# Side-chain requirements of a minibinder against a bacterial nucleoside deaminase

The surface covered by this 69-residue minibinder lies across strands and neighbouring helices of a bacterial nucleoside deaminase, where aromatic and aliphatic side chains sit among charged ones. All structures and binding changes described here are computed predictions, not observations.

Target sequence: MSNSHQIFIEQTIELANQAKVNGNHPFGALLVWDGEVVLTAVNTVNTQNDITHHAELNLISAASRQFSSDELAEMTLYTSTEPCAMCAGAIYWSGIRKVVYGCSANTLGRIAGDSLMIPCREVLVHGAEPTDVIGPLLESEAEKVHHGFW

Starting binder: DKKLSAREIIDGVRAFVKENGLSPEASTFLNTAFFADNGGAEIIFEHAMSTASPEERELFERLREILRR

Co-folded model of the target and the binder:
């Protein structure tokens, strides 16, 4: 069987490491359309001095300028750590309906301490259209970028 | 001139990578350069050309011609 979800999650983990090396929080995300990565993003909250610049939000902001909502509905968003409530809302508004994440919010909460920790499924279930959420995936690998960071 | 659709760009990159035996990482690199909203494609081609072998330069120029419009 294809491990394509795992390959893309591994790439988001590499993006998360890049964000960390650049002085930001360790989060990475990418969009896949028809098997091809078409956009990537990382957290830039520190380098851009903007608390909303999560990897997923940066990704969706850029994607909404390049793709229609109909095109976005055909894509899958991959992210290294489960989207927070802000990013889950942005995903829904973008038209993206397929999400795969690595490290769960629960696991991040154990490592970094509790914050606004609500599973993204609990946000997305309130959308008029369903969102297909897969995760955690490769969680033992995906959580490593958080160890020692927080 | 005609502007390529997002689908045409993705399909063109996929065909180019396959025809020239490039790795899947090349598809990711090229797609993300074309869809960057800061003029990334031209910057990426300039950088790639500066470090490329003569054979690689020829391939990159052909891709640029195919996708430029």
């Amino acid at each position: 069987m294809s491990n394509s979800h795992q390959i893309f999650i591994e790439q988001t983990i590499e993006l998360a490491n890049q964000a960390k090396v650049n002085g930001n929080h360790p989060f990475g995300a990418l969009l896949v359309w028809d098997g091809e990565v078409v956009l990537t993003a990382v957290n830039t909250v520190n380098t851009q001095n903007d608390i909303t610049h999560h990897a997923e939000l940066n990704l969706i902001s850029a994607a909404s300028r390049q793709f229609s909502s109909d095109e976005l509905a055909e894509m899958t968003l991959y992210t290294s750590t489960e989207p927070c409530a802000m990013c889950a809302g942005a995903i829904y508004w973008s038209g993206i309906r397929k999400v795969v994440y690595g490290c769960s919010a629960n696991t991040l909460g154990r490592i970094a301490g509790d914050s606004l920790m609500i599973p993204c499924r609990e946000v997305l279930v309130h959308g008029a259209e369903p969102t297909d959420v897969i995760g955690p995936l490769l969680e033992s690998e995906a959580e490593k970028v958080h160890h020692g960071f927080w | 001139d005609k502007k390529l659709s997002a689908r045409e760009i993705i399909d063109g990159v996929r065909a180019f990578v396959k025809e020239n035996g490039l790795s899947p990482e090349a598809s990711t690199f090229l797609n993300t350069a074309f869809f960057a909203d800061n003029g990334g494609a031209e910057i990426i081609f300039e950088h790639a050309m500066s470090t490329a072998s003569p054979e690689e330069r020829e391939l990159f120029e052909r891709l640029r011609e195919i996708l430029r419009r």

Each variant is compared with its parent, the best design so far.

## 1. N31L+E61L

When N31L+E61L is applied, binding is predicted to weaken. In the parent, N31 on binder helix 2 hydrogen-bonds to the backbone of target V37, while E61 on helix 4 has no stable contact. The variant cannot be placed confidently. Leucine's inability to form that bond is a possible cause, but neither substitution is tested alone.

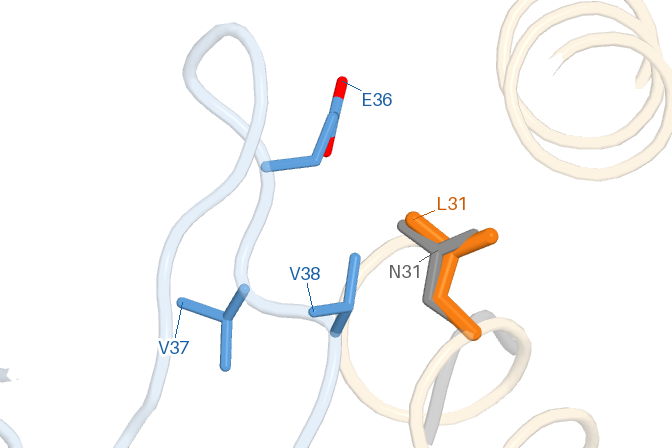
N31L beside target E36, V37 and V38, with the old side chain gray, the new one orange and target residues blue. Throughout, dashed lines are the polar contacts of just the one model drawn; the text goes by what most predictions agree on, which may be fewer bonds.

## 2. N31Y+F35S

Per the model, binding after N31Y+F35S falls sharply. Binder F35, on helix 2, rests against target V38, L39 and F67 in the parent. No reliable pose emerges for the variant. Serine would leave this hydrophobic patch uncovered and tyrosine could disrupt the backbone bond to target V37, so either may contribute.

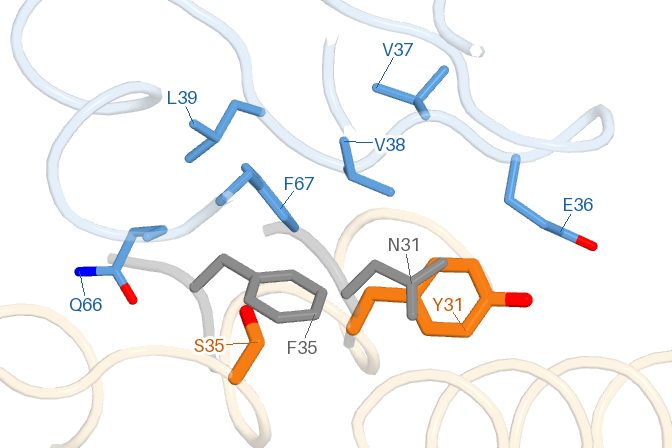
N31Y+F35S overlaid on the parent's pose, near target V37, V38, L39 and F67.

## 3. F35E

F35E yields a binder expected to grip the target far less firmly. Its placement is uncertain, but replacing the ring with a carboxylate beside target V38, L39 and F67 would strip water from a charge without offering it a partner.

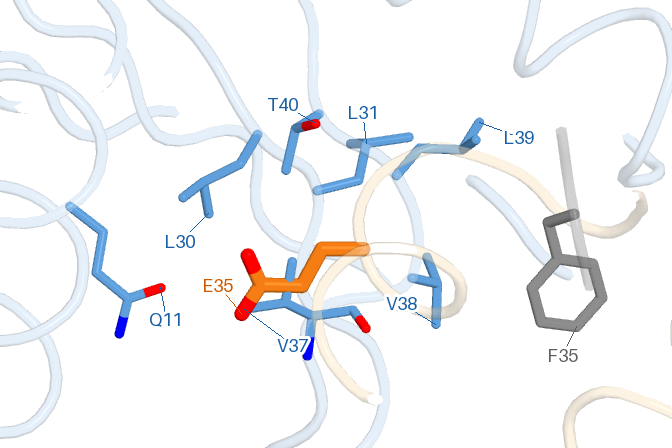
F35E superimposed on the parent's pose, with target V37, V38, L39 and T40.

## 4. F35Y

With F35Y, modelled binding weakens greatly, and no dependable pose remains. Tyrosine keeps the ring that meets target V38, L39 and F67 and adds only a hydroxyl, which suggests that the site tolerates little extra polarity or rigid length.

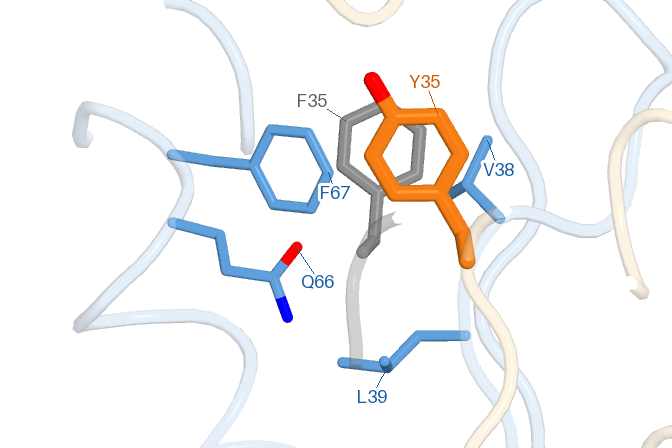
F35Y with target V38, L39, Q66 and F67.

## 5. R14N

Predicted binding drops steeply after R14N. From binder helix 1, R14 forms salt bridges with target D34 and E36, lies against E36 and hydrogen-bonds to the D34 backbone. The variant's contacts are unresolved, but neutral asparagine cannot pair charges and is probably too short to reach that backbone.

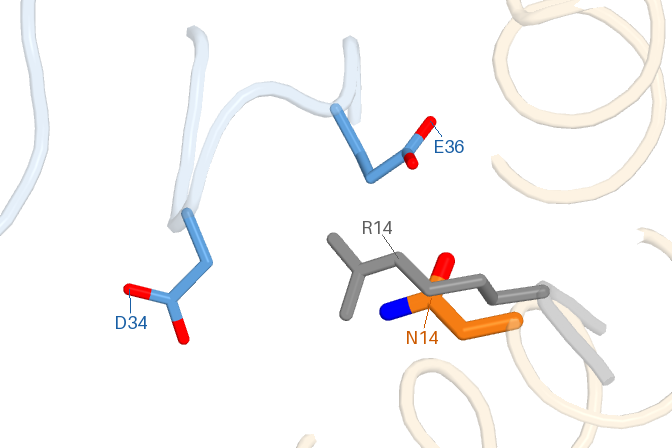
R14N beside target D34 and E36.

## 6. F35Q

F35Q gives a much looser predicted hold, with no trustworthy pose. Glutamine is uncharged, so charge alone seems not to explain the losses at this position. Target V38, L39 and F67 more likely need a nonpolar partner.

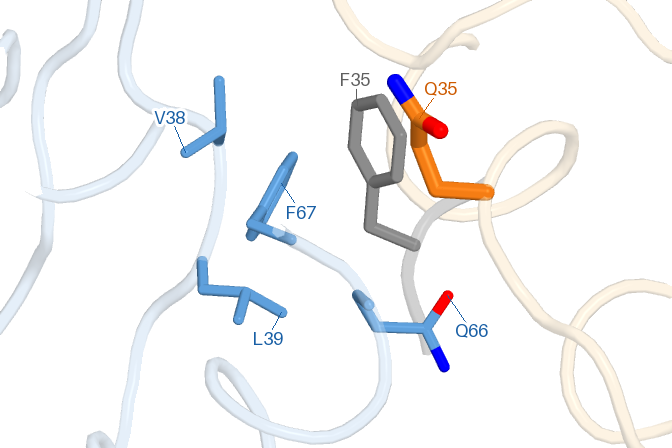
F35Q laid onto the parent's pose, near target V38, L39, Q66 and F67.

## 7. A6E

Once A6E is introduced, binding is expected to weaken severely. Binder A6, on helix 1, sits against target W33 and F67. The model cannot position the variant reliably; a larger, charged side chain plausibly fits poorly against these aromatic rings.

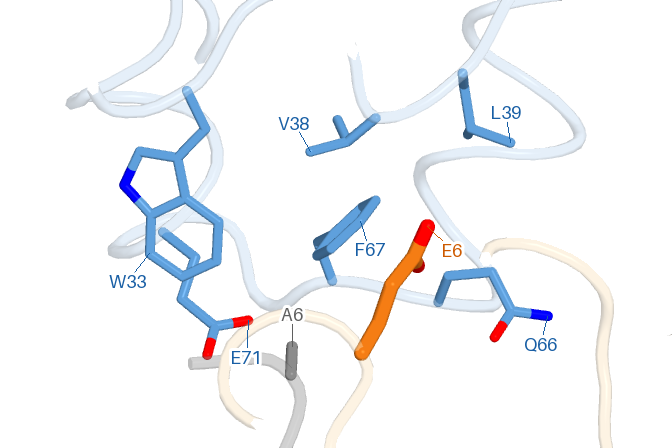
A6E overlaid on the parent's pose, with target W33, F67 and E71.

## 8. R7L

Computed binding moves far downward after R7L. Binder R7, on helix 1, lies along target W33 and forms salt bridges with target D34 and E74. Leucine might preserve some packing but cannot pair with acids, a likely reason that no convincing pose is found.

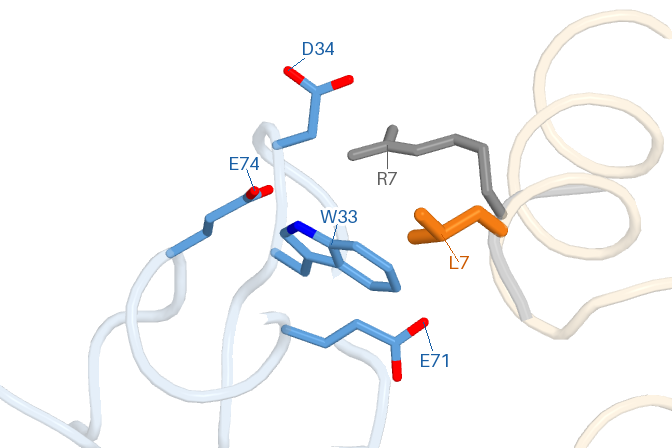
R7L superimposed on the parent's pose, among target W33, D34, E71 and E74.

## 9. R7Y+F35D

R7Y+F35D produces a binder predicted to hold far less firmly, in no well-defined pose. Tyrosine gives up the salt bridges to target D34 and E74, while aspartate brings charge to the hydrophobic patch. Both positions are sensitive in earlier variants, and their shares here cannot be separated.

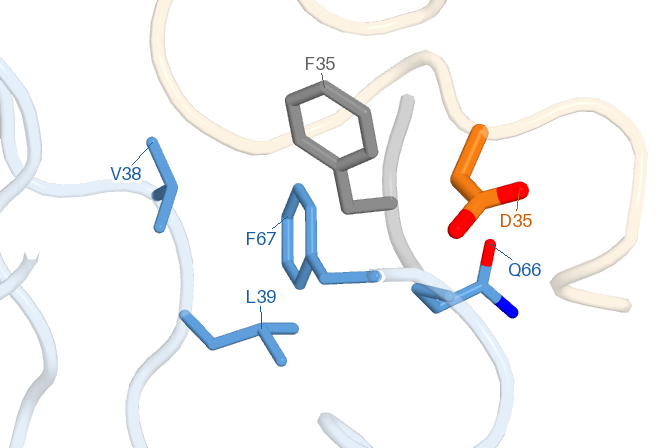
F35D laid onto the parent's pose, beside target V38, L39, Q66 and F67.

## 10. I10L

When I10L is applied, binding is predicted to strengthen. On binder helix 1, I10 touches target W33, E36 and V38. L10 keeps only W33 and E36, and the bond from binder N31 to the target V37 backbone also disappears. These contacts do not explain the gain, although leucine's greater preference for helices may contribute. I10L is carried forward.

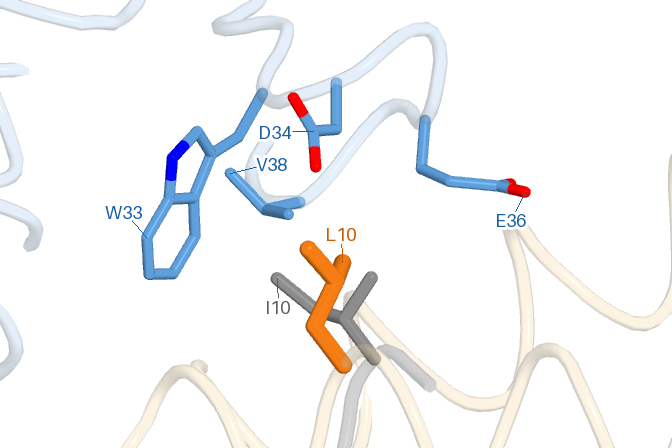
I10L with target W33, D34, E36 and V38.

## 11. F35M+E42P

Per the model, binding after F35M+E42P rises sharply. Binder M35 retains target V38 and F67 and exchanges L39 for W33, while binder S27 gains a hydrogen bond to target E36. Flexible, nonpolar methionine may adapt to the patch as the more polar replacements could not.

Position 42, on binder helix 3, has no persistent target contact before or after, though proline could alter the local backbone. Neither substitution can be credited alone, and both join I10L in the parent.

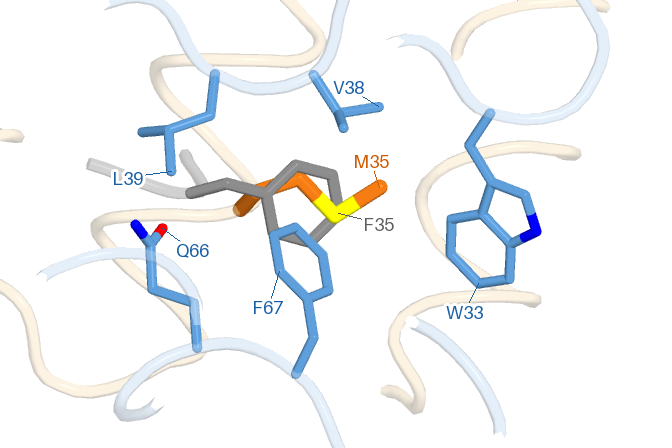
F35M among target W33, V38, L39, Q66 and F67.

## 12. L10P

L10P leaves a binder expected to grip far more weakly, with no secure placement. Proline lacks the backbone amide hydrogen that a helix relies on, so it probably distorts helix 1 as well as removing leucine's packing against target W33 and E36.

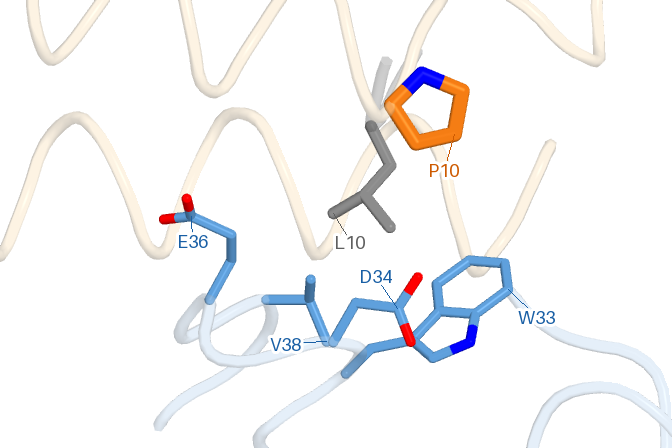
L10P overlaid on the parent's pose, near target W33, D34, E36 and V38.

## 13. T32W

With T32W, predicted binding weakens greatly. Binder T32, on helix 2, contacts target V38 and L39. Tryptophan instead lies against L39 and T40 and hydrogen-bonds to T40, while binder R14 stops packing against target E36. The bulky ring may shift the binder enough to outweigh its new bond.

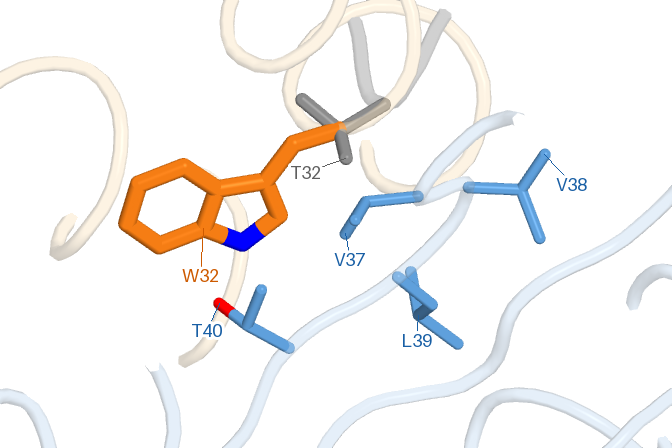
T32W beside target V37, V38, L39 and T40.

## 14. R7K

Modelled binding falls steeply after R7K, and the pose becomes uncertain. Lysine preserves the charge, so arginine's flat, branched guanidinium group probably matters for lying against target W33 while reaching D34 and E74.

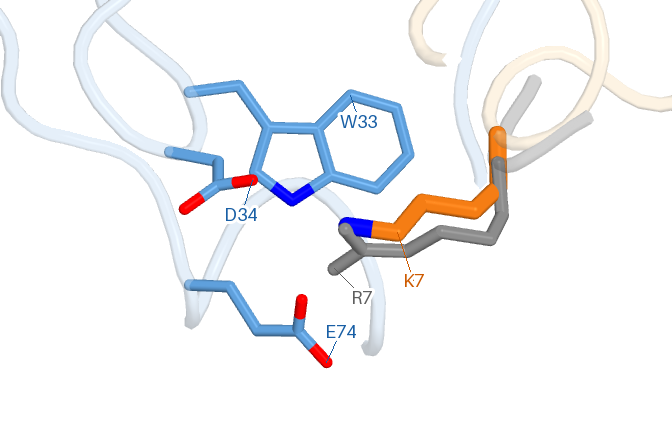
R7K with target W33, D34 and E74.

## 15. G39R

G39R yields a far weaker predicted grip. Binder G39, at the end of helix 2, only grazes target R65 and Q66. No reliable pose is obtained, but arginine could both crowd this spot and repel target R65.

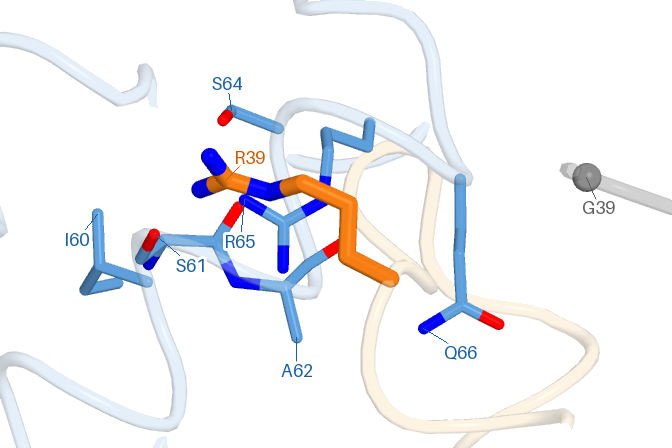
G39R superimposed on the parent's pose, near target A62, R65 and Q66.

## 16. A6Y+R14N

When A6Y+R14N is applied, binding is expected to weaken substantially. Binder Y6 keeps alanine's contacts with target W33 and F67 and adds packing and a hydrogen bond to E71. Binder N14 merely brushes target E36, losing the salt bridge there and the bond to the D34 backbone.

Elsewhere, binder L10, T32 and I43 gain contacts with target V38, T40 and T44 respectively, while binder S27 loses its bond to E36. Since R14N alone is damaging in variant 5, the new contacts plausibly fail to replace arginine; the effect of A6Y itself remains unknown.

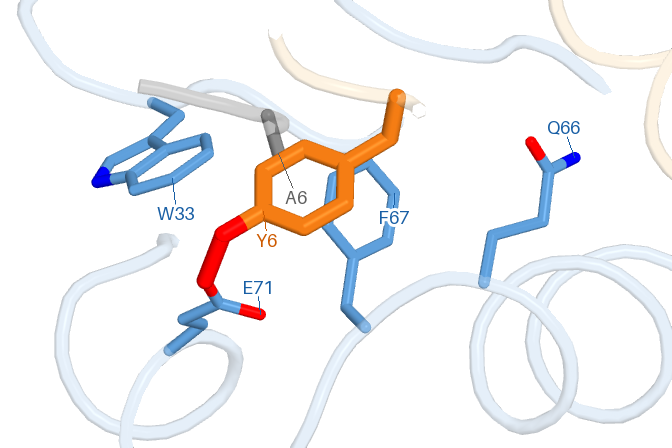
A6Y among target W33, Q66, F67 and E71.

## 17. L59A

Computed binding moves upward after L59A. Neither leucine nor alanine at this helix 4 position makes lasting contact with the target, so the contacts offer no explanation. An adjustment in the binder's own packing is possible. L59A is carried forward.

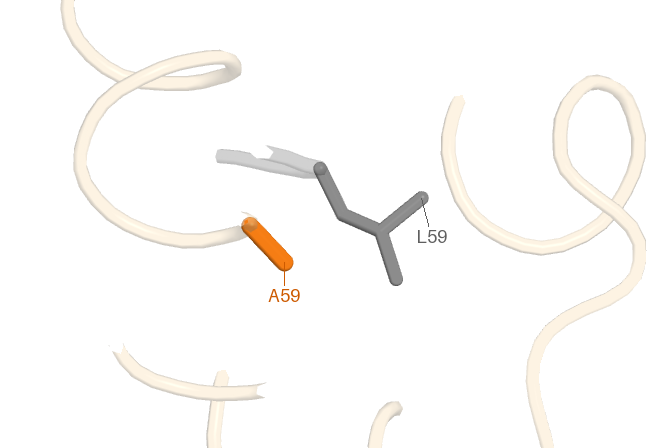
L59A, with no target residue close enough to be drawn.

## 18. L10D+A36Y

L10D+A36Y gives a binder predicted to hold much less firmly, without a dependable pose. Aspartate would replace leucine's packing on target W33 and E36 with a charge that E36 repels. Binder A36 only skims target L39, and tyrosine may not fit there. Either substitution could be responsible.

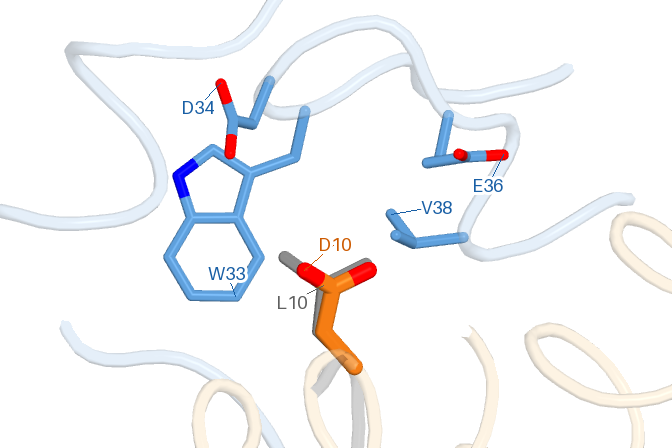
L10D laid onto the parent's pose, beside target W33, D34, E36 and V38.

## The final design and what the target favors

The best design is variant 17, carrying I10L+F35M+E42P+L59A. It has a confidently modelled interface and is predicted to bind far better than the start.

Final binder: DKKLSAREILDGVRAFVKENGLSPEASTFLNTAFMADNGGAPIIFEHAMSTASPEEREAFERLREILRR

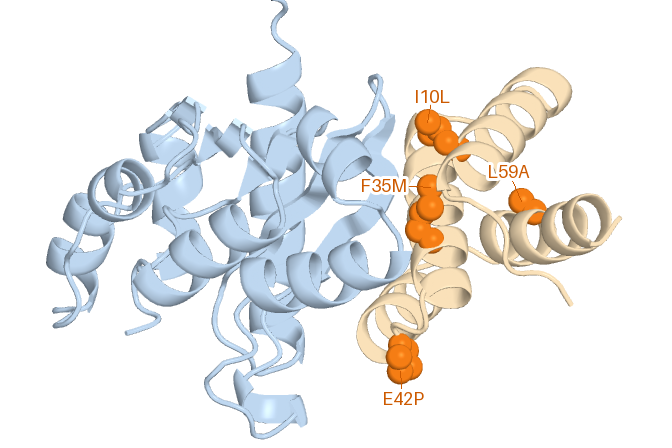
The final complex, with the target pale blue, the binder pale orange and side chains that differ from the start as orange spheres.

On binder helix 1, the predictions favor nonpolar residues against target W33: alanine at 6 and leucine at 10. They also favor arginine at 7 and 14, facing the acidic edge formed by target D34 and E36. Even lysine is a poor substitute at 7.

On helix 2, they favor a nonpolar residue at 35 against target V38 and F67, with methionine faring best, though tested only alongside P42. Compact polar residues at 27, 31 and 32 supply hydrogen bonds to target E36 and the backbones of V37 and T40. Binder N38, G39 and G40 bond to the target's R65–Q66 segment. Binder A41, I43, I44 and H47 extend the modelled interface, but their preferences are untested.

The predictions disfavor polar or charged groups at 35, glutamate at 6, proline at 10, and bulky replacements such as tryptophan at 32 or arginine at 39. Overall, they favor a close nonpolar fit bordered by arginine salt bridges over added contacts that disturb this arrangement.